# Swapping residues in a nanobody against a short chain dehydrogenase

The target is a short chain dehydrogenase family protein from Oxalobacteraceae.

Target sequence: MPKTFLSIGCGPGIGLATALRFAKEGYNIILSSRKLESLRKLAEVLGQGGAHVTLMQADASKPAQILELVGRAAIHGELVLHYNAGVLHYDPLGGLQAMPIDQQSSGELSSDLQINLSSALVAIKTALPAMRQQGGGTILLTGGGLALHPSADFLTLSIGKAGLRTAAQALFQPLKKDNIHIGTVTVCQVVDTASDAPRQIAELFWDLHAQARNDWTWEHTFG

Starting nanobody, numbered sequentially along the chain: EVQLLESGGGLVQPGGSLRLSCAASGRTISDLIMAWFRQAPGKERELVSEISPSGYIYYADSVKGRFTISRDNSKNTLYLQMNSLKPEDTAVYYCNAAYVTESPFRRYWGQGTLVTVSS

Here is the predicted structure of the unmutated complex.
């Protein structure tokens, strides 16, 4: 079966850079986001390098859509899964907006946590049976320094990054028994998409994937 | 358990058309990711087209615009309309069903139906 890389919540920074890195190694690329329009320019960049790219719409606030997305990706080939979805809030001028807990509705809190954490667990759970049937797989989680130094102004994202880090750590040994490598890159700085940081982070994700099984680790730190 | 039975294969000239059917039993297909795969002699099995429970459809680049996947949930049957057939479409075509919801992921395969495109 062909090698397949699925990017869930792919954007122009870490998501694109990681997809480019796997495309360089001959992976077929599946890009996913809630809006297909946001993926078109990313697909053009990958296609210029000769990659085979498929676009799949899925809203990470809707766990049933993530379940179907991962199921579809699994029938395309041997799966490497990259969960890169996360919620940042922006003011009307495009600046990053602090979201103190008393300024978020209950529905927004639930939706943020669904995207930042719960849908990653759905993606992992859905991928495992297919990865076991295929004799292994790789699960890559985009972490963040908010897991280590949480912020009240970015509380749902802090909880999400902490939860993803917990998942990578807790699942590492059980999944290794099934030849499934779960790992995270804990990104400890704000990443400017125009800088070299997305490429460097992508190399860390590739390194996690490419580690010999006896040398597998569950976390790399950037910054 | 799902059983899948393909039909509709045969010999056709280049430029011709065939319609493949895949009758499913044991489970309704409405909750399944249904797909057509093909395997040419000496080649690996490849994904041709898929249709998801939500109605999302995929086509391989080699068949886009010529093949149409569809399903009829009331007849529990998956279809592949193949138009403008070419010699490189010659293969055994397999129906596939994948169940990914609350149960363990399972893939079910039909026995296949041969399509030969030759003058």
């Amino acid at each position: 079966m062909p090698k397949t890389f699925l990017s869930i919540g792919c954007g122009p920074g870490i998501g694109l850079a990681t997809a480019l890195r796997f495309a360089k190694e001959g992976y077929n690329i599946i890009l996913s986001s809630r809006k297909l329009e946001s993926l078109r320019k990313l697909a053009e960049v990958l296609g210029q390098g000769g990659a085979h790219v498929t676009l799949m719409q899925a809203d990470a606030s809707k766990p049933a859509q993530i379940l179907e997305l991962v199921g579809r990706a699994a029938i395309h080939g041997e799966l490497v899964l990259h969960y890169n979805a996360g919620v940042l809030h922006y003011d009307p001028l495009g600046g990053l907006q602090a979201m103190p807990i008393d300024q978020q509705s209950s529905g927004e809190l639930s939706s943020d946590l669904q995207i930042n954490l719960s849908s990653a667990l759905v993606a992992i759970k859905t991928a495992l049976p297919a990865m076991r049937q295929q004799g292994g797989g790789t699960i890559l989680l985009t972490g963040g320094g908010l897991a280590l130094h949480p912020s009240a102004d970015f509380l749902t994202l802090s909880i999400g990054k902490a939860g993803l880090r917990t998942a990578a750590q807790a699942l590492f040994q059980p999944l290794k028994k099934d030849n499934i490598h779960i790992g995270t890159v804990t990104v400890c700085q704000v990443v400017d998409t125009a800088s070299d940081a997305p490429r460097q982070i992508a190399e860390l994700f590739w390194d996690l994937h490419a580690q010999a099984r006896n040398d597998w680790t569950w976390e790399h730190t950037f910054g | 358990e799902v059983q899948l039975l393909e039909s509709g294969g045969g010999l056709v000239q280049p430029g011709g058309s065939l319609r493949l059917s895949c009758a499913a039993s044991g489970r309704t297909i409405s909750d399944l990711i249904m797909a057509w795969f093909r395997q040419a002699p000496g080649k690996e099995r490849e994904l041709v087209s898929e249709i998801s429970p939500s109605g999302y459809i995929y086509y391989a680049d080699s068949v886009k615009g010529r093949f149409t996947i569809s399903r009829d949930n009331s007849k529990n049957t998956l279809y592949l309309q193949m138009n403008s057939l070419k010699p490189e479409d010659t293969a055994v075509y397999y129906c596939n069903a994948a169940y990914v919801t609350e149960s363990p992921f399972r893939r079910y395969w039909g026995q296949g139906t041969l399509v030969t495109v030759s003058s």

All structures and binding effects here are computed rather than measured, so they may be mistaken.

## Trial 1: Y56K

What happens to binding when the nanobody carries Y56K? It probably deteriorates sharply. In the starting design, our first baseline, Y56 in the binder's CDR2 loop rests against target R72. The lysine variant cannot be placed reliably on the target, perhaps because its new positive charge repels that arginine.

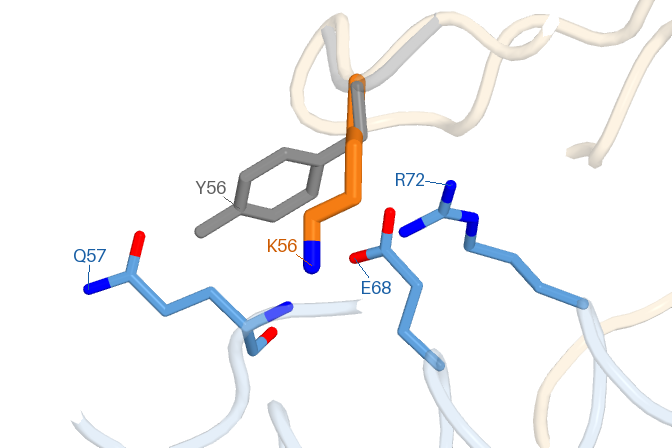
Y56K overlaid on the baseline pose near target Q57, E68 and R72, with the old side chain gray, the new one orange and target residues blue. Only one of the repeated predictions is pictured each time, with dashes for its possible hydrogen bonds; some don't hold up in repeat predictions, and the text doesn't count them.

## Trial 2: I33H and Y56K

Does a variant with I33H and Y56K bind more tightly than the baseline? No, it is predicted to bind far less tightly. Binder I33, in CDR1, lies against target G71 and R72, so both swaps alter neighbors of the same arginine. No dependable pose emerges, and Y56K already causes a large loss alone.

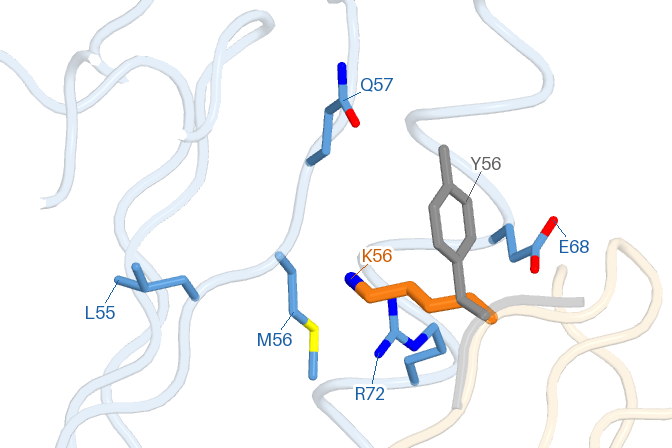
Y56K overlaid on the baseline pose near target M56, Q57, E68 and R72.

## Trial 3: I33H

Is I33H alone an improvement? No, the prediction is a large regression. A polar ring replaces the hydrophobic side chain that touched target G71 and R72. The variant's placement is uncertain, leaving no new contacts to explain the loss.

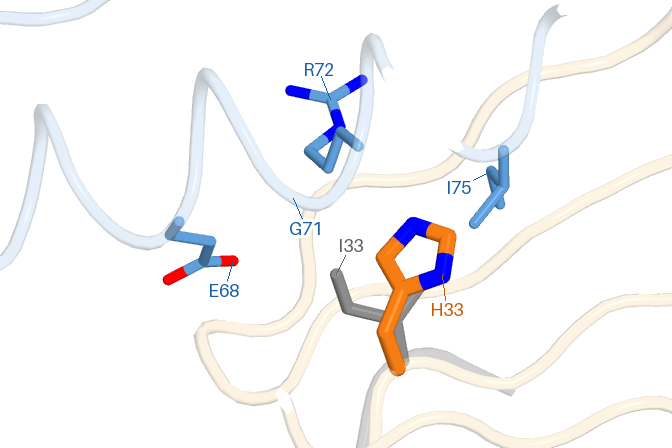
I33H overlaid on the baseline pose near target E68, G71, R72 and I75.

## Trial 4: S52D and T101P

How does binding respond to S52D with T101P? It probably weakens greatly. Binder S52, in CDR2, hydrogen-bonds to target E68, while T101 in CDR3 touches target L67. The variant finds no convincing fit. Aspartate may repel the glutamate and proline may distort the loop, but their effects cannot be separated.

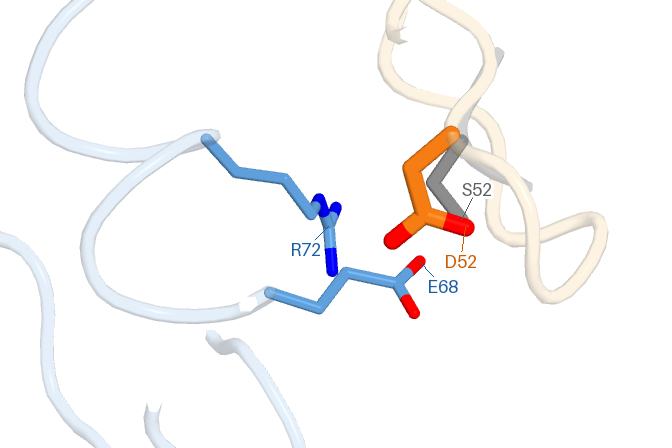
S52D overlaid on the baseline pose near target E68 and R72.

## Trial 5: F105L

Does F105L tighten binding? No, modelled binding is much weaker. Binder F105, in CDR3, lies against P129 and A130 on a target helix. With leucine, the binding geometry is unresolved. The smaller, branched side chain plausibly covers this nonpolar patch less well than a flat ring.

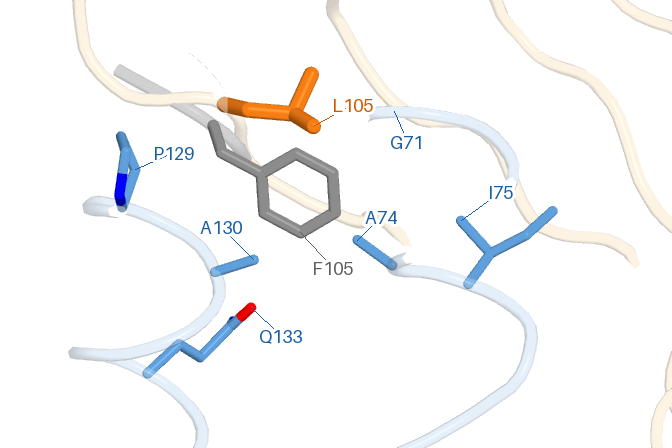
F105L overlaid on the baseline pose near target A74, I75, P129 and A130.

## Trial 6: P53N and V100Y

Do P53N and V100Y improve on the baseline? No, they bring a large predicted setback. Binder P53 in CDR2 touches target E68, and V100 in CDR3 sits against target G71. The variant has no trustworthy pose. Tyrosine might be too bulky so close to the helix, or losing proline might loosen CDR2.

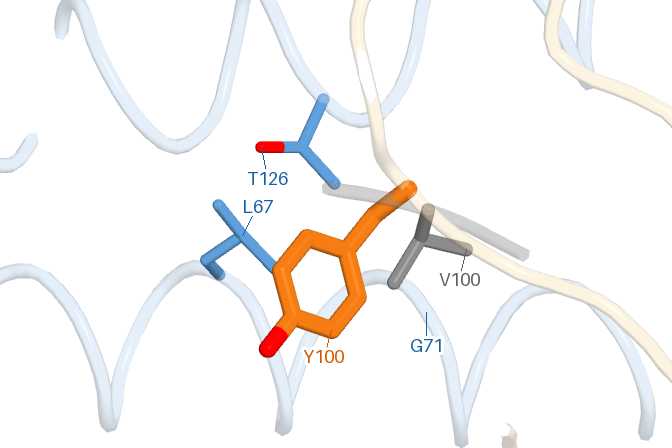
V100Y overlaid on the baseline pose near target L67, G71 and T126.

## Trial 7: I33H and P104V

What happens when I33H comes with P104V? Binding probably improves greatly, and both swaps enter the baseline. Binder H33 keeps isoleucine's contacts with target G71 and R72 and adds E68 and I75. In CDR3, V104 only grazes target P129, as proline did. However, binder E102 now meets target L67 and K125, and binder F105 reaches target I75.

Since I33H alone fares badly, P104V makes the difference in this pairing. Removing proline may let CDR3 settle differently, though P104V is never tested alone.

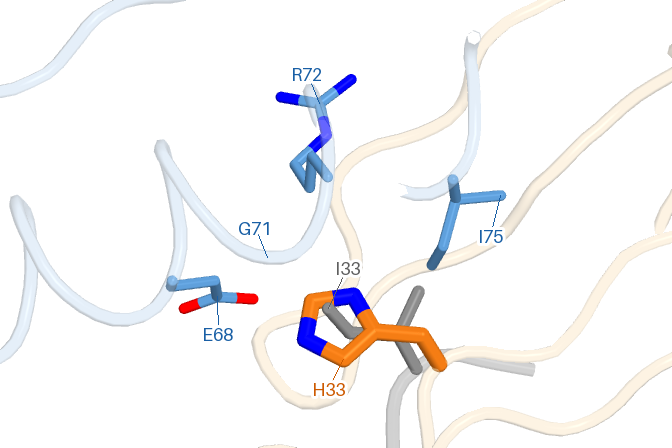
I33H with target E68, G71, R72 and I75.

## Trial 8: Y58H and F105L

Do Y58H and F105L give tighter binding than the new baseline? No, it is expected to be far weaker. Binder Y58, in CDR2, leans on target T54 and H76. Binder F105 now covers target A74, I75, P129 and A130, with a backbone hydrogen bond to Q133. The variant cannot be positioned with confidence, echoing F105L alone, although Y58H may contribute.

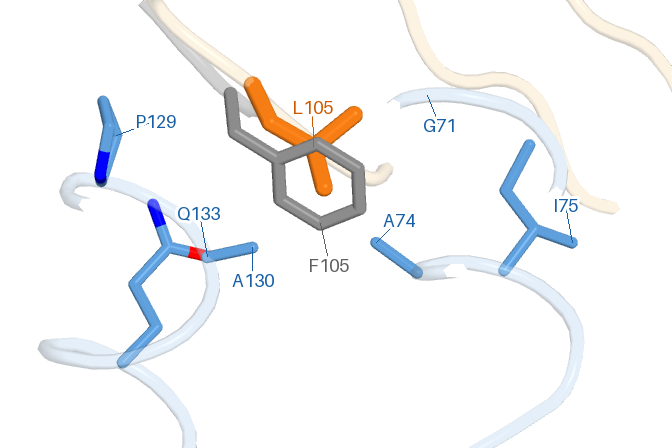
F105L overlaid on the baseline pose near target A74, I75, P129, A130 and Q133.

## Trial 9: T101D

Is T101D a step forward? No, it is a large predicted step back. Binder T101 now only brushes target L67 and T126, and the variant lacks a reliable pose. Such light contacts explain little, though a charge beside leucine could be costly.

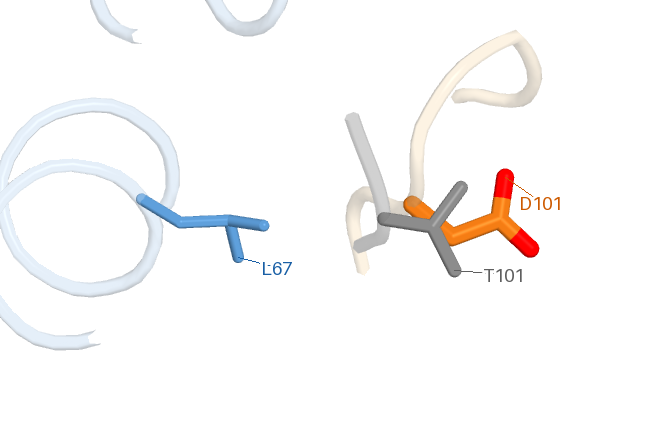
T101D with target L67.

## Trial 10: Y58N and V100Q

What do Y58N and V100Q do to binding? It probably deteriorates. Binder N58 merely skims target T54, R72 and H76. Binder Q100 trades valine's contact with target G71 for packing and a hydrogen bond to the backbone of target L67. Elsewhere, binder H33 and F37 lose target I75, and binder E50 stops packing against target R72. These losses seem to outweigh the gains, but neither swap can be singled out.

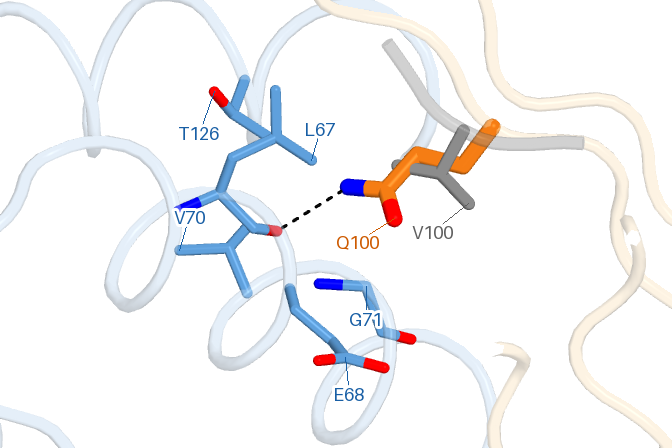
V100Q with target L67, E68, V70, G71 and T126.

## Trial 11: P53V and Y58A

Does the nanobody hold on more tightly with P53V and Y58A? No, computed binding is far weaker. Binder P53's faint touch on target E68 disappears with valine, and A58 only grazes target T54 and R72. Binder H33, E50 and S52 lose packing against target G71, R72 and E68, respectively. Removing the tyrosine ring may loosen the whole patch, though P53V could share the blame.

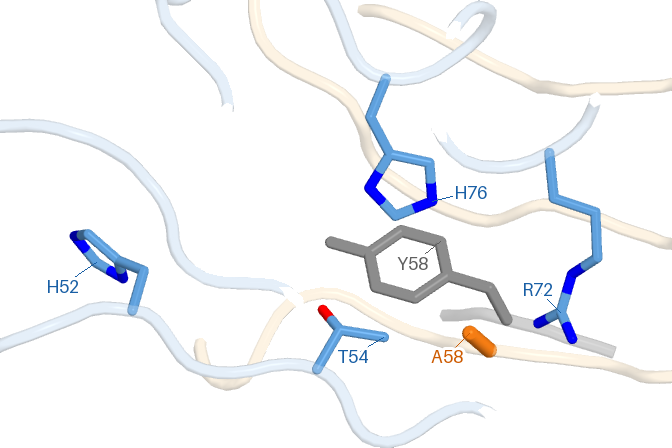
Y58A with target H52, T54, R72 and H76.

## Trial 12: S52Y

Does S52Y represent an improvement? No, a large regression is predicted. Binder S52 nestles against target E68 and R72, hydrogen-bonding to the glutamate. Tyrosine yields no clear binding arrangement. It also has a hydroxyl, but on a ring that is probably too large for this spot.

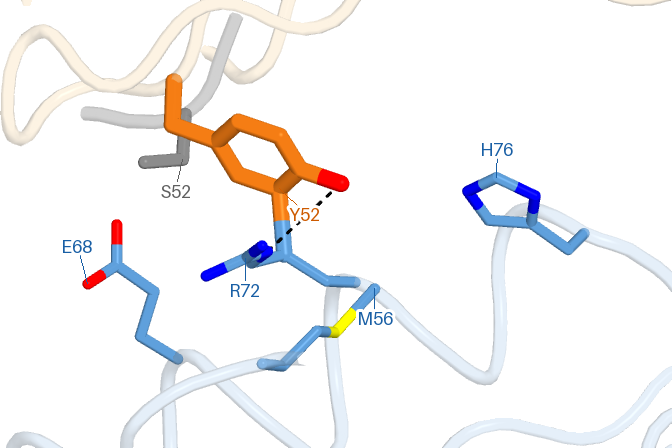
S52Y with target M56, E68, R72 and H76.

## Trial 13: Y56S

How does binding change with Y56S? It probably improves, and the swap joins the baseline. Where tyrosine pressed against target R72, binder S56 only brushes E68 and R72, while binder E50 gains packing against target H76. The ring appears dispensable in this background, which suggests that lysine's earlier trouble comes from its charge or length.

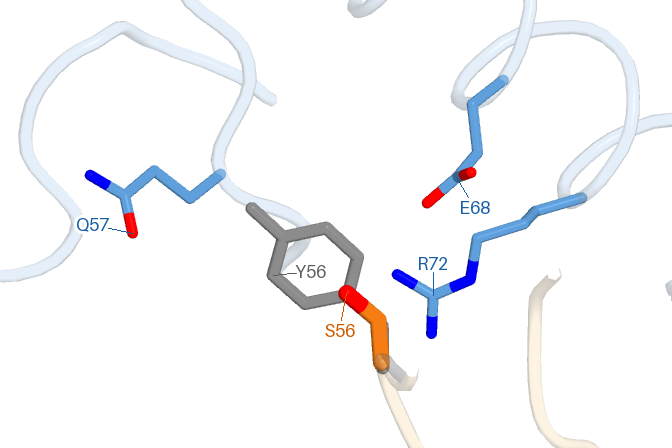
Y56S with target Q57, E68 and R72.

## Trial 14: P53N and Y58N

Is binding tighter with P53N and Y58N? No, it is predicted to be much weaker. Binder N53 hardly reaches target E68, like proline, while N58 keeps only glancing contact where tyrosine covered target T54 and H76. Binder H33 loses target G71 and R72, and binder E50 loses packing against that arginine. New hydrogen bonds from binder R107 to the target backbone at A74 and I75 apparently cannot compensate.

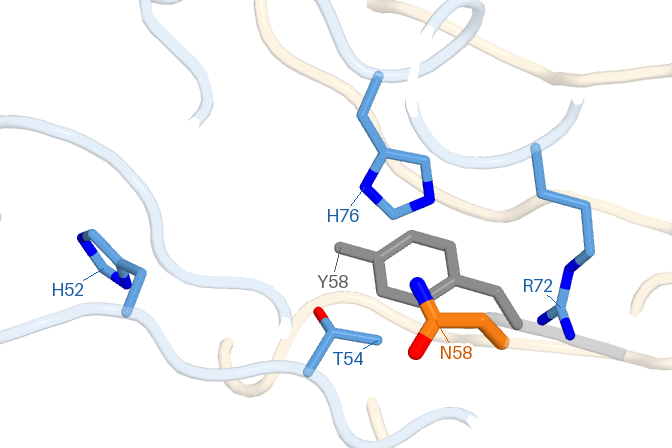
Y58N with target H52, T54, R72 and H76.

## What this target wants from a binder

The best design carries I33H, Y56S and P104V, and is predicted to bind far better than the start, with a confidently modelled interface.

Final sequence: EVQLLESGGGLVQPGGSLRLSCAASGRTISDLHMAWFRQAPGKERELVSEISPSGSIYYADSVKGRFTISRDNSKNTLYLQMNSLKPEDTAVYYCNAAYVTESVFRRYWGQGTLVTVSS

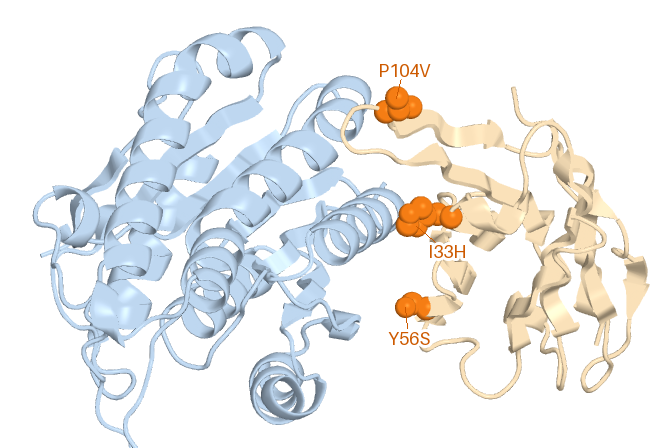
The final complex, with the target pale blue, the binder pale orange and the side chains from I33H, Y56S and P104V as orange spheres.

The predictions favor a close fit along the target helix from L67 to H76. On the binder, small hydroxyl side chains at 52 and 54 hydrogen-bond to target E68, and acidic E50 forms a salt bridge with target R72. Binder F37, A98 and R107 gather around target I75, while compact V100 covers target G71. Histidine at binder position 33 is favored only alongside V104, and serine is preferred to tyrosine at 56.

They also favor keeping the binder's aromatic F105, over target P129 and A130, and probably Y58, over target T54 and H76, although Y58 is only changed alongside other swaps. The binder changes to avoid are lysine at 56, bulk at 52, aspartate at 101 and leucine at 105. Extra hydrogen bonds do not appear to repay lost packing along the helix.